The target is a DUF4351 domain-containing protein from Oscillatoriaceae, possibly just one domain of it: MPFLSPMEELIQEEAREQGRQEGMVESLLQILQIRFGELPPEVLEAVHGIEEMDILNLLFREAIAIASLAEFQVFLTSVKTSVE

The starting binder is an antibody Fv: VH: EVQLQESGPSLVKPSQTLSLTCSVTGDSSSSLSLSWIRKFPGNKLEYMGYILGPGDTEYHPSLKSRISITRDTSKNQHYLQLSSVTTEDTATYYCANYYSGYWGEGTLVTVSA VL: DIVLTQSPATLSVTPGDSVSLSCRASQSIYNILHWYQQKSHESPRLLIKYFNVLESGIPSRFSGSGSGTDFTLSINSVETEDFGMYFCQQYASSPYTFGGGTKLEIK

Predicted starting complex, target first:
């Protein structure tokens, strides 16, 4: 591996984090779609807007455990409000 | 509406295995994610663990070596097993849905020689 | 483990008073906090989910507020049926934990 400048190392680290976030978002949406069918655009937009991996991990757990899409939306709103 | 009912022995000897059943009735009960919670003398509540609809489980770390939460989807029943009990396991045991919006009536289990 | 500290331990009031019960978390719980009522010889009853969402069938005199680590259950004009134990619980991080409870009693 060629040696990276400090700026290049920052850019590479940001790309890795974005890749992990995007992968989690895709997996989360897939689980929701398997369980609940087609998702409303507002759910898609809200989930895509989440950058924090800790929040995505919480949503992933809830996508498996929660009984309905409506309950998921309440959970999603409450978590997003906590980081406002 | 979901209804939950615990059943099992009320007295267990030390070193034995405590075994409880939670019977689930009502709509969509076969996919229910379910938890076990106990209340000790003195009003302390402990979340023991849960099983999700797909079958994944999570246990309290202090119980992990002696607890098993299982289910039989054909009977709409969930089971708690706690091995190697001591008098410190004396408590009222509840089953509840994952978010604890619906609770069973609870069953007192006494561990005594 | 996330510790939930409830205060006060006991709150003595007259019916008609308005009260606030506190629950403080040892770290952020992302507003994933529920409030339960337990009366003598009954199972716990869910009152508030996700810190401020009133459960169906719960009277509107109950409300929840707070953020992050500091949460409050408020009862506007306490009724005689409200006396009992109140517990908070977090679902943000395993192991999920309960607070030690607040006893609401008649003065």
């Amino acid at each position: 591996m060629p040696f990276l400048s400090p700026m290049e190392e920052l850019i590479q680290e940001e790309a890795r984090e974005q890749g992990r976030q995007e992968g989690m978002v895709e997996s989360l949406l897939q689980i929701l779609q398997i369980r609940f069918g087609e998702l409303p655009p507002e759910v898609l937009e809200a989930v895509h807007g989440i950058e924090e991996m800790d929040i995505l991990n919480l949503l992933f757990r809830e996508a498996i455990a929660i009984a309905s899409l409506a309950e998921f939306q309440v959970f999603l709103t409450s978590v997003k409000t906590s980081v406002e | 509406e979901v209804q939950l009912q615990e059943s099992g022995p009320s007295l267990v000897k030390p070193s034995q295995t405590l075994s409880l059943t939670c019977s689930v009735t009502g709509d969509s009960s076969s996919s229910l994610s379910l938890s076990w919670i106990r209340k000790f003398p003195g009003n302390k509540l402990e979340y023991m663990g849960y099983i999700l609809g797909p079958g994944d489980t999570e246990y309290h770390p202090s119980l992990k070596s002696r607890i098993s939460i299982t289910r039989d989807t054909s009977k709409n029943q969930h089971y708690l097993q706690l091995s190697s009990v001591t008098t410190e396991d004396t408590a009222t045991y509840y089953c509840a849905n994952y978010y604890s919006g619906y609770w069973g009536e609870g069953t007192l289990v006494t561990v005594s020689a | 483990d996330i510790v939930l500290t409830q205060s006060p331990a006991t709150l003595s009031v007259t019916p008609g008073d308005s009260v606030s019960l506190s629950c403080r978390a040892s770290q952020s719980i992302y507003n994933i906090l529920h409030w339960y009522q337990q009366k003598s010889h009954e199972s716990p009853r869910l009152l508030i989910k996700y810190f401020n969402v009133l459960e169906s069938g719960i009277p509107s005199r109950f409300s929840g507020s707070g953020s992050g680590t500091d949460f409050t259950l408020s009862i506007n004009s306490v009724e005689t049926e409200d006396f009992g134990m109140y517990f908070c619980q977090q679902y943000a991080s395993s192991p999920y934990t309960f607070g030690g409870g607040t006893k609401l009693e008649i003065k």

The site is mostly helical. VH meets the target's charged Arg61 and Glu62 and its nonpolar Ile64, Ala65 and Ile66. VL also reaches Arg61, and covers a hydrophobic patch including Leu58, Val74, Phe75 and Val79.

All structures here are models, and all binding outcomes are predictions rather than measurements. Numbering is sequential along each chain. Binder residues are labelled VH or VL, and unlabelled residues belong to the target.

## Both CDR3 loops

Are VH Tyr99His, VL Ala92Gly and VL Tyr96Phe together expected to raise or lower affinity? They are expected to raise it, and this variant becomes the working design.

VH His99 keeps the tyrosine's contact with Ile66 and adds a hydrogen bond to Glu62. VL Phe96, lacking a hydroxyl, lets go of Arg61, while VL Gly92 only brushes Leu58. The new bond may outweigh the lost one, but no substitution can be credited alone.

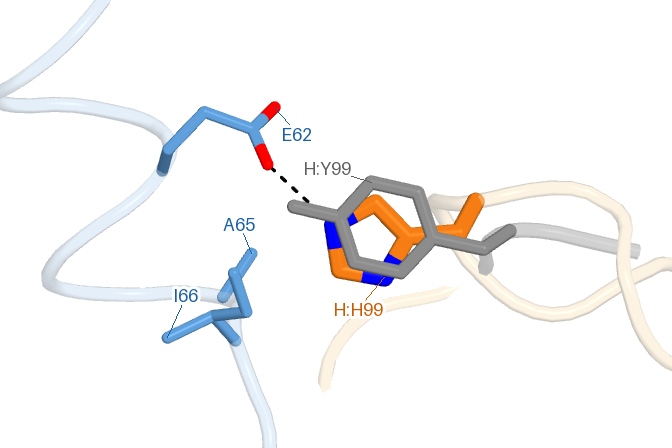
VH Tyr99His beside Glu62, Ala65 and Ile66, with the old side chain gray, the new one orange and target residues blue. Each close-up shows one of several predicted models, with close polar atoms joined by dashes; the text counts only contacts that most of the models share.

## Two interface tyrosines

Do VH Tyr98Ala and VL Tyr50Phe improve on the working design? No, predicted binding falls sharply, and neither is kept.

VH Tyr98 hydrogen-bonds to Glu62 and rests against Ala65, while VL Tyr50 hydrogen-bonds to Glu71. The substitutions remove both hydroxyls and one ring. The variant cannot be placed reliably on the target, so blaming those losses is an inference.

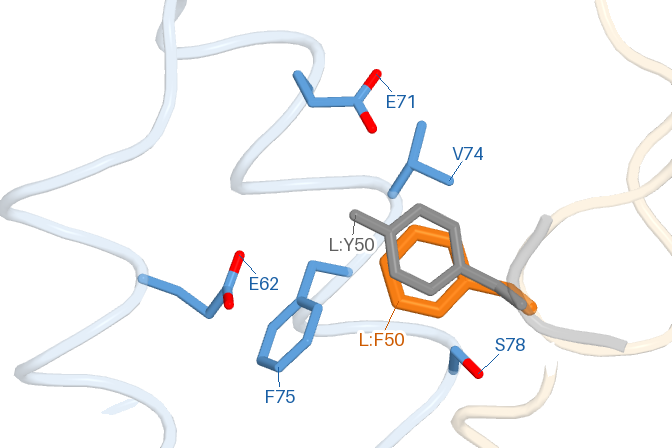
VL Tyr50Phe near Glu71, Val74 and Phe75, with the variant laid onto the earlier design's pose.

## An isomer and a serine

Suppose we introduce VH Leu52Ile and VL Tyr91Ser: does binding drop? No, it is predicted to rise, and both carry forward.

Where leucine only grazes Ile64 and Ala65, VH Ile52 settles against them, although VH Pro54 leaves Ile64. VL Ser91 trades a glancing contact with Leu58 for a hydrogen bond from its own backbone to Arg61. Different branching and reduced bulk may let these loops sit closer.

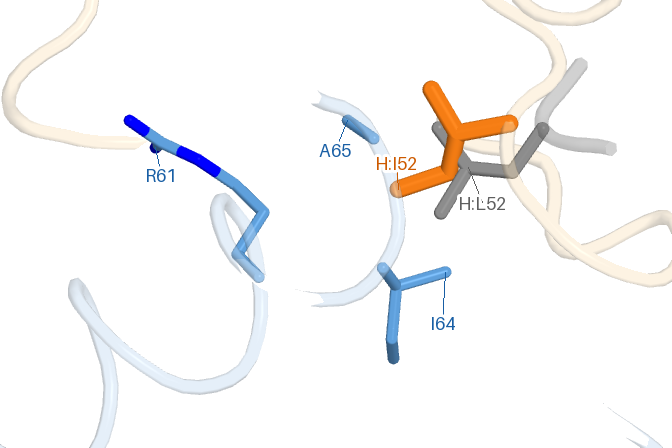
VH Leu52Ile near Arg61, Ile64 and Ala65, with the old binder laid onto the new pose.

## Both CDR2 loops

Is a variant with VH Tyr50Asp, VH Gly53Trp and VL Tyr50Ile an improvement? No, it is a predicted step backward, so the working design stands.

VH Asp50 forms a salt bridge with Arg61, and VH Trp53 leans on Ile64. But the pose shifts, VH Tyr98 loses Glu62, and VL Ile50 retains only Phe75, giving up Glu71, Val74 and Ser78. The new contacts apparently cannot repay those losses.

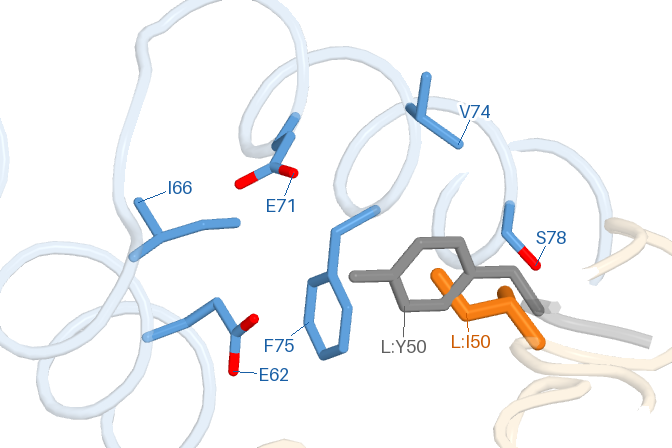
VL Tyr50Ile beside Glu71, Val74, Phe75 and Ser78.

## Serine, tyrosine and phenylalanine

Would VH Ser30Gly, VL Tyr50Asp and VL Phe51Ile hurt binding? Yes, they are predicted to hurt badly, and are dropped.

No dependable pose emerges. VH Ser30 and VL Phe51 only skim the target, so suspicion falls on VL Asp50, which removes a well-packed ring and could put a negative charge beside Glu71.

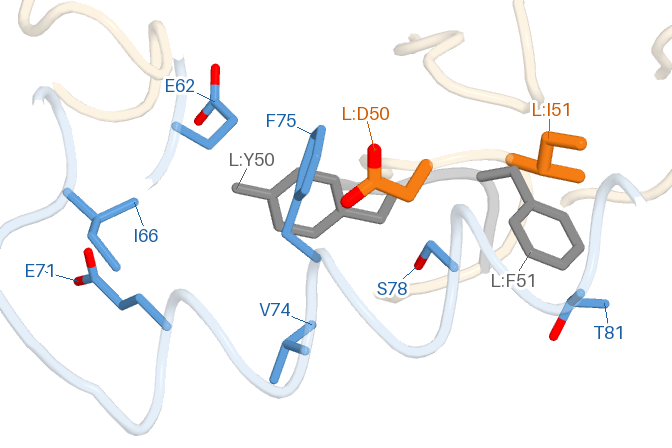
VL Tyr50Asp and VL Phe51Ile near Glu71, Phe75 and Thr81.

## A ring in CDR-H1

Is VH Ser33Tyr worse than the working design? Yes, its computed binding is weaker, and serine stays.

VH Ser33 hydrogen-bonds to the backbone of Ala65. Tyrosine replaces that bond with packing, and VL Tyr50 loses its bond to Glu71. A short polar side chain seems better suited to reaching the target's backbone here.

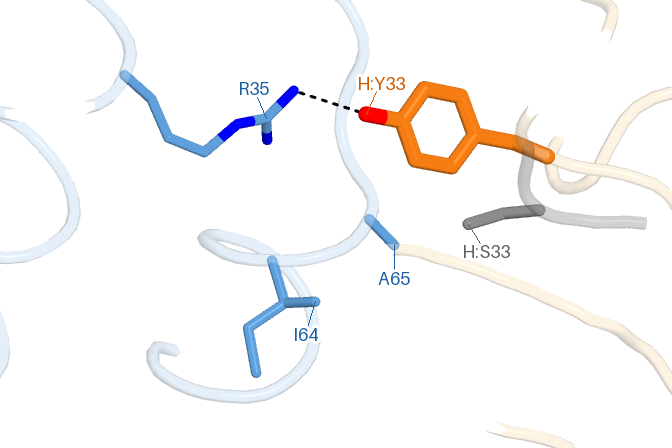
VH Ser33Tyr near Arg35, Ile64 and Ala65.

## An aspartate and a leucine

Should VH Tyr98Asp with VL Gly92Leu strengthen or weaken binding? The pair is expected to weaken it greatly, and is set aside.

VH Tyr98 bonds to both Arg61 and Glu62, whereas aspartate finds no stable partner, perhaps repelled by Glu62. VL Leu92 reaches Asp54 and bonds to Arg61 through its backbone, but the pose moves and VL Ile32 loses Phe75 and Val79.

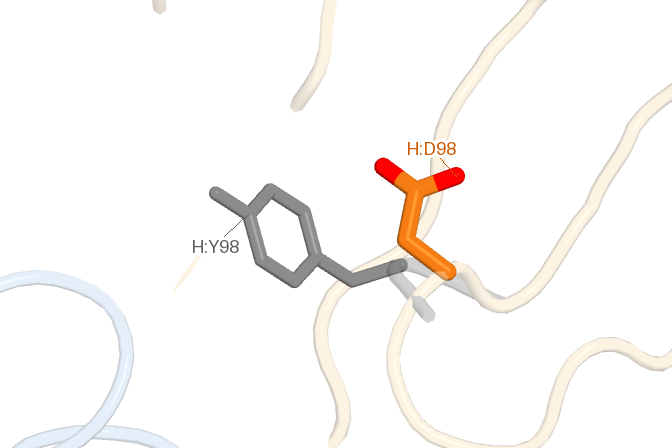
VH Tyr98Asp, with the old binder laid onto the new pose.

## One carbon in CDR-L1

Does VL Ile32Val bind better than the working design? Yes, predicted binding improves, and valine is adopted.

Isoleucine touches Phe75 and Val79, while the shorter valine keeps only Phe75. The gain belongs to this substitution alone, yet the contacts do not explain it.

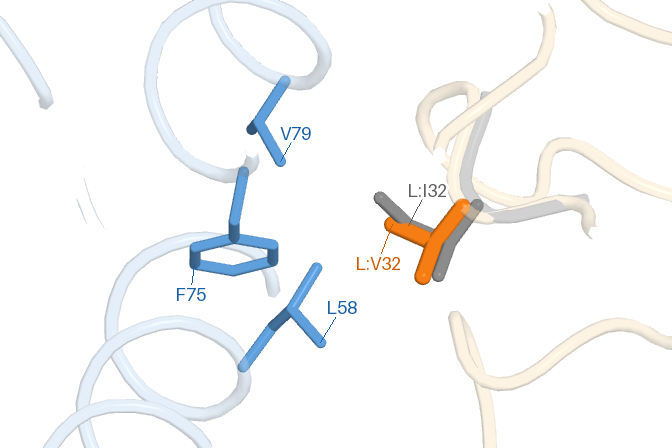
VL Ile32Val beside Leu58, Phe75 and Val79.

## Three loops at once

If we make VH Gly53Ala, VL Tyr50Ile and VL Ser94Arg, does binding fall? Yes, it is predicted to fall steeply, so none is retained.

VL Ile50 touches Phe75 and Ser78 but loses Val74 and the bond to Glu71. VL Arg94 brings a positive charge close to Arg61, and VH Ala53 makes no lasting contact. Both the missing tyrosine and charge repulsion could contribute.

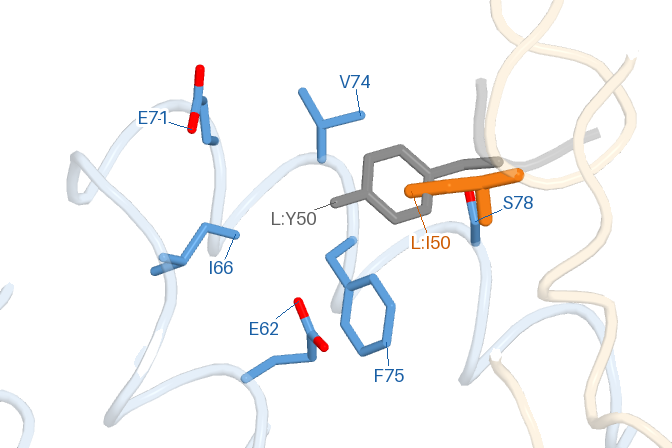
VL Tyr50Ile among Glu71, Val74, Phe75 and Ser78.

## Hydroxyls and an amide

Are VH Tyr98Phe, VL Phe51Tyr and VL Ser91Asn a step forward? No, modelled binding weakens, and the working design is unchanged.

VH Phe98 still lies against Ala65 but cannot hydrogen-bond to Arg61 or Glu62 through its side chain. VL Asn91 loses serine's backbone bond to Arg61, while VL Tyr51 preserves contact with Ser78. The lost bonds are the likeliest cause.

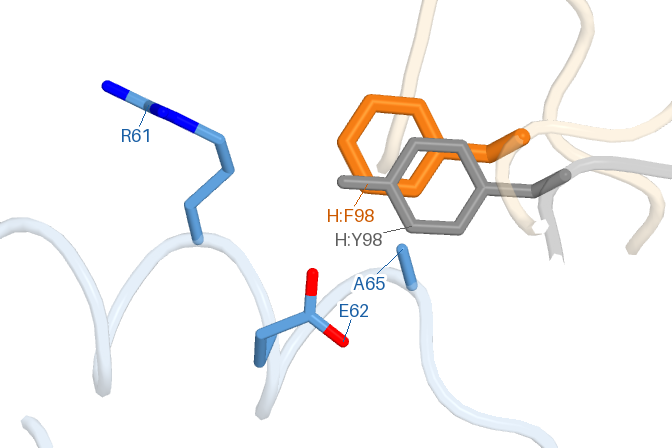
VH Tyr98Phe beside Arg61, Glu62 and Ala65.

## A ring and a proline

Would VL Phe51Tyr with VL Pro95Val loosen the binder's grip? No, the pair is predicted to help, and joins the working design.

VL Tyr51 rests on Ser78 as phenylalanine does, and neither residue at VL 95 holds the target. Nearby, the backbone of VL Ser93 gains a hydrogen bond to Arg61. Removing proline may let the loop adjust, though that effect is not isolated.

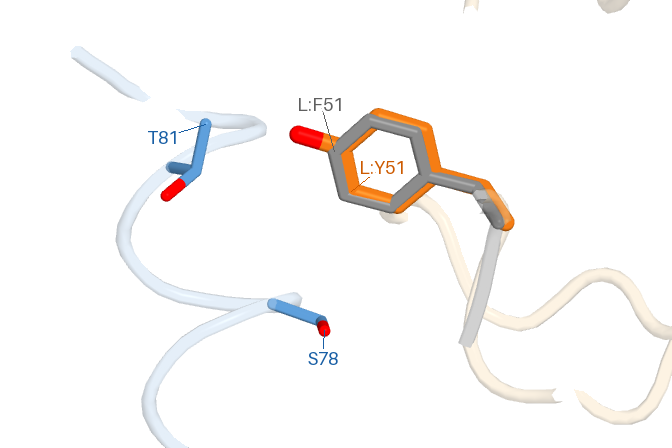
VL Phe51Tyr near Ser78 and Thr81.

## Across the VL loops

Does a variant with VL Tyr30Ile, VL Tyr50Lys and VL Ser91Asp bind less well? Yes, it is predicted to be far worse, and is discarded.

In the working design, VL Tyr30 bonds to Glu52 and covers Ile55 and Leu58, VL Tyr50 bonds to Glu71, and VL Ser91 holds Arg61. The new charges look complementary, but no trustworthy pose results. Losing both rings may cost too much.

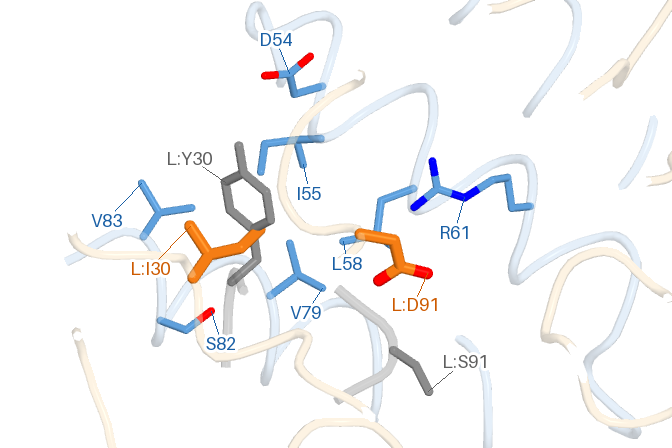
VL Tyr30Ile and VL Ser91Asp near Ile55, Leu58 and Arg61.

## Three aromatic positions

Are VH His99Asn, VL Tyr30Ile and VL Phe96Ile expected to enhance or reduce affinity? A large reduction is expected, and all three rings stay.

VH Asn99 loses histidine's packing against Ile66 and Ala67. VL Ile30 keeps Leu58 and reaches Ser82 but gives up Glu52 and Ile55. VL Ile96 only grazes Arg61, which phenylalanine now lies against. The smaller side chains seem to fill these spaces less well.

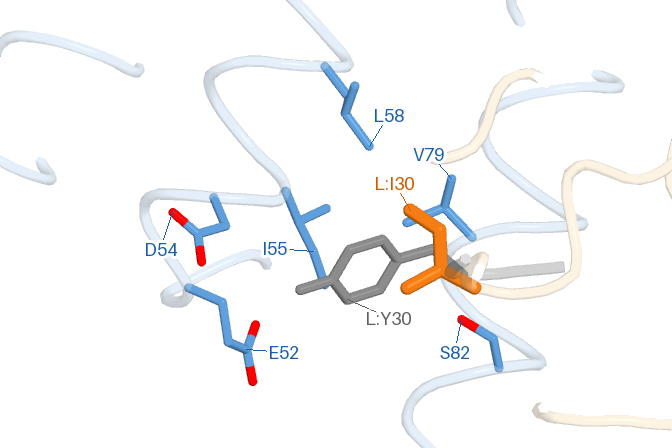
VL Tyr30Ile beside Glu52, Ile55, Leu58 and Ser82.

## Revisiting two starting residues

Do VH His99Tyr and VL Ser91Tyr improve binding? No, predicted binding declines steeply, and neither reversion is kept.

VH Tyr99 bonds to Glu62 and keeps Ile66 but loses Ala67, while VL Tyr91 retains the backbone bond to Arg61. Elsewhere, VL Tyr30 loses Glu52 and VL Tyr51 loses Ser78. Since tyrosine can also reach Glu62, any advantage of histidine may lie in its size.

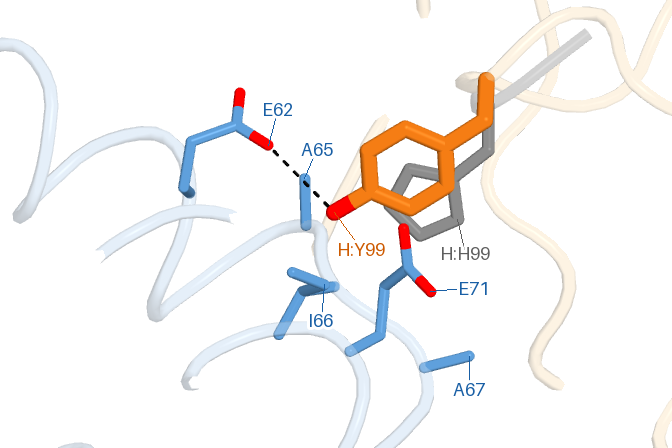
VH His99Tyr near Glu62, Ile66 and Ala67.

## A glutamine in CDR-H2

With VH Tyr50Gln alone, is binding predicted to drop? Yes, by a wide margin, so tyrosine remains.

VH Tyr50 hardly reaches Arg61, and glutamine makes no steady contact. Despite gains at VH Pro54 and VH His99, VH Ile52 loses Ala65 and VH Tyr98 loses its bond to Arg61. The ring probably helps position its neighbours.

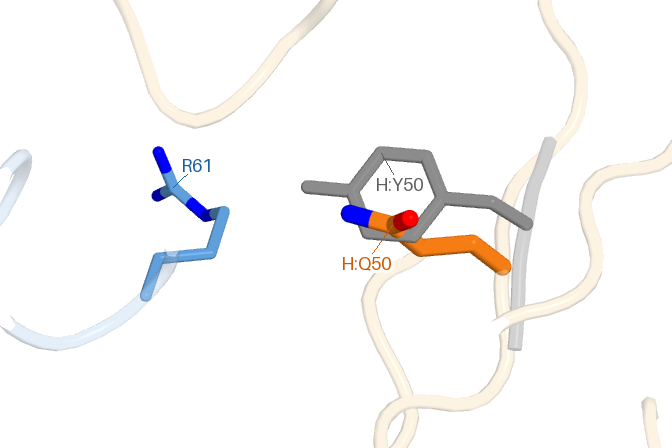
VH Tyr50Gln beside Arg61.

## Longer side chains

Would VH His99Lys, VL Gly92Leu and VL Ser93Gln make a better binder? No, they are a large predicted setback, and are left behind.

VH Lys99 exchanges packing on Ile66 and Ala67 for a salt bridge with Glu62. VL Leu92 reaches Asp54, but VL Gln93 loses the backbone bond to Arg61, and VL Tyr30 leaves Glu52 and Leu58. Extra bulk in CDR-L3 may displace the adjacent loop.

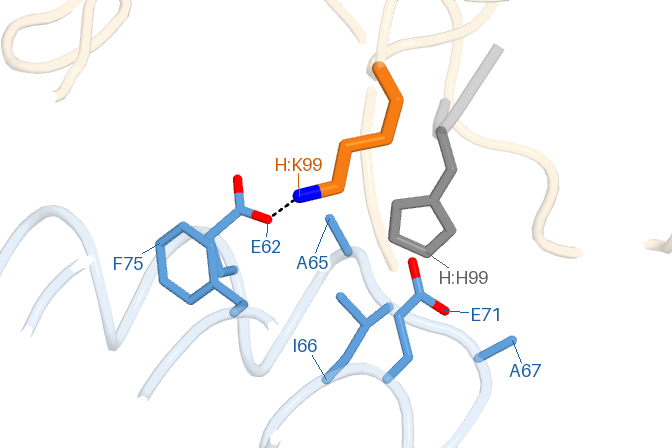
VH His99Lys near Glu62, Ile66 and Ala67.

## A phenylalanine and an arginine

Would VL Tyr50Phe and VL Ser94Arg harm binding? No real effect is predicted, and the working design stays as it is.

VL Phe50 loses the hydrogen bonds but still covers Glu71, Val74 and Phe75. VL Arg94, like serine, only brushes Arg61. This suggests that the ring at VL 50 matters more than its hydroxyl, and that VH Tyr98Ala drives the loss in the earlier pairing.

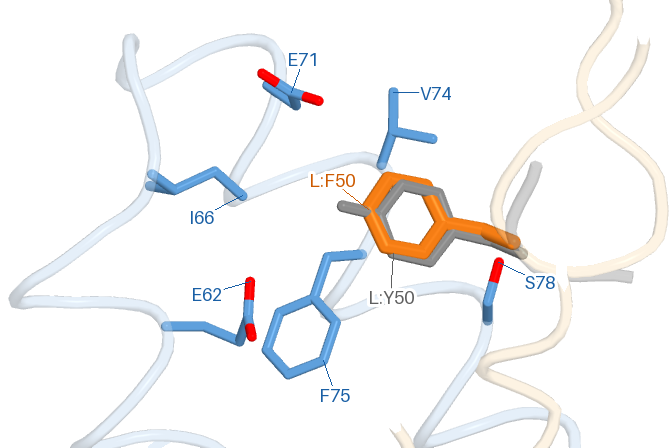
VL Tyr50Phe beside Glu71, Val74, Phe75 and Ser78.

## A trio of tyrosines

Is the combination of VH Tyr50Leu, VL Tyr30Thr and VL Tyr50His worse than the working design? Yes, predicted binding is much weaker, and it is not adopted.

The pose is too uncertain to read. Plausibly, threonine cannot span Glu52 to Leu58, histidine covers Val74 and Phe75 less well, and leucine gives the VH loops less support.

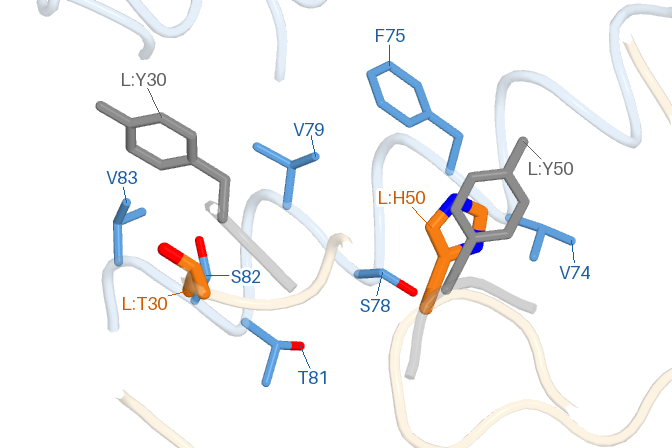
VL Tyr50His and VL Tyr30Thr near Val74, Phe75 and Ser82, with the variant laid onto the earlier design's pose.

## What the target wants

The best design overall is predicted to bind far better than the start. It carries Leu52Ile and Tyr99His in VH, and Ile32Val, Phe51Tyr, Tyr91Ser, Ala92Gly, Pro95Val and Tyr96Phe in VL.

Its sequence is: VH: EVQLQESGPSLVKPSQTLSLTCSVTGDSSSSLSLSWIRKFPGNKLEYMGYIIGPGDTEYHPSLKSRISITRDTSKNQHYLQLSSVTTEDTATYYCANYHSGYWGEGTLVTVSA VL: DIVLTQSPATLSVTPGDSVSLSCRASQSIYNVLHWYQQKSHESPRLLIKYYNVLESGIPSRFSGSGSGTDFTLSINSVETEDFGMYFCQQSGSSVFTFGGGTKLEIK

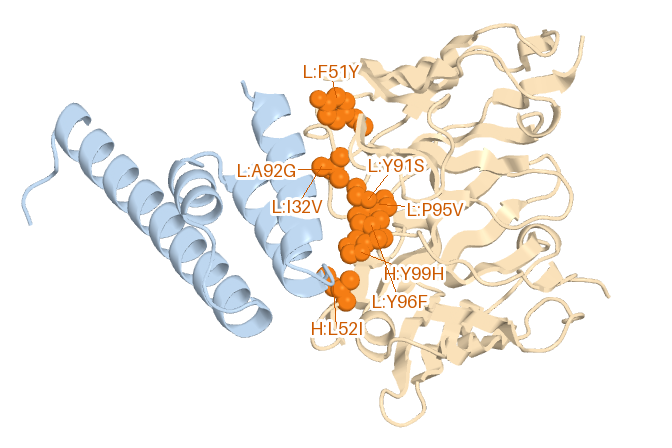
The final complex, with the target pale blue, the binder pale orange and side chains that differ from the start as orange spheres.

The predictions favor aromatic residues that combine packing with polar contacts: VH Tyr98 at Arg61, Glu62 and Ala65, and VL Tyr30 at Glu52, Ile55 and Leu58. VL 50 wants tyrosine or phenylalanine over Val74 and Phe75, beside the salt bridge from VL Lys49 to Glu71. VH Tyr50 is worth keeping despite its faint contact.

Around these, they favor compact side chains: VH Ser33 and VH Ile52 near Ala65, VH His99 against Ile66 and Ala67, and VL Val32 on Phe75. Small residues at VL 91 to 93 appear to let the backbone engage Arg61.

They disfavor bulk in that stretch, removing the hydroxyl of VH Tyr98, and trading rings for charges, even when a new salt bridge forms.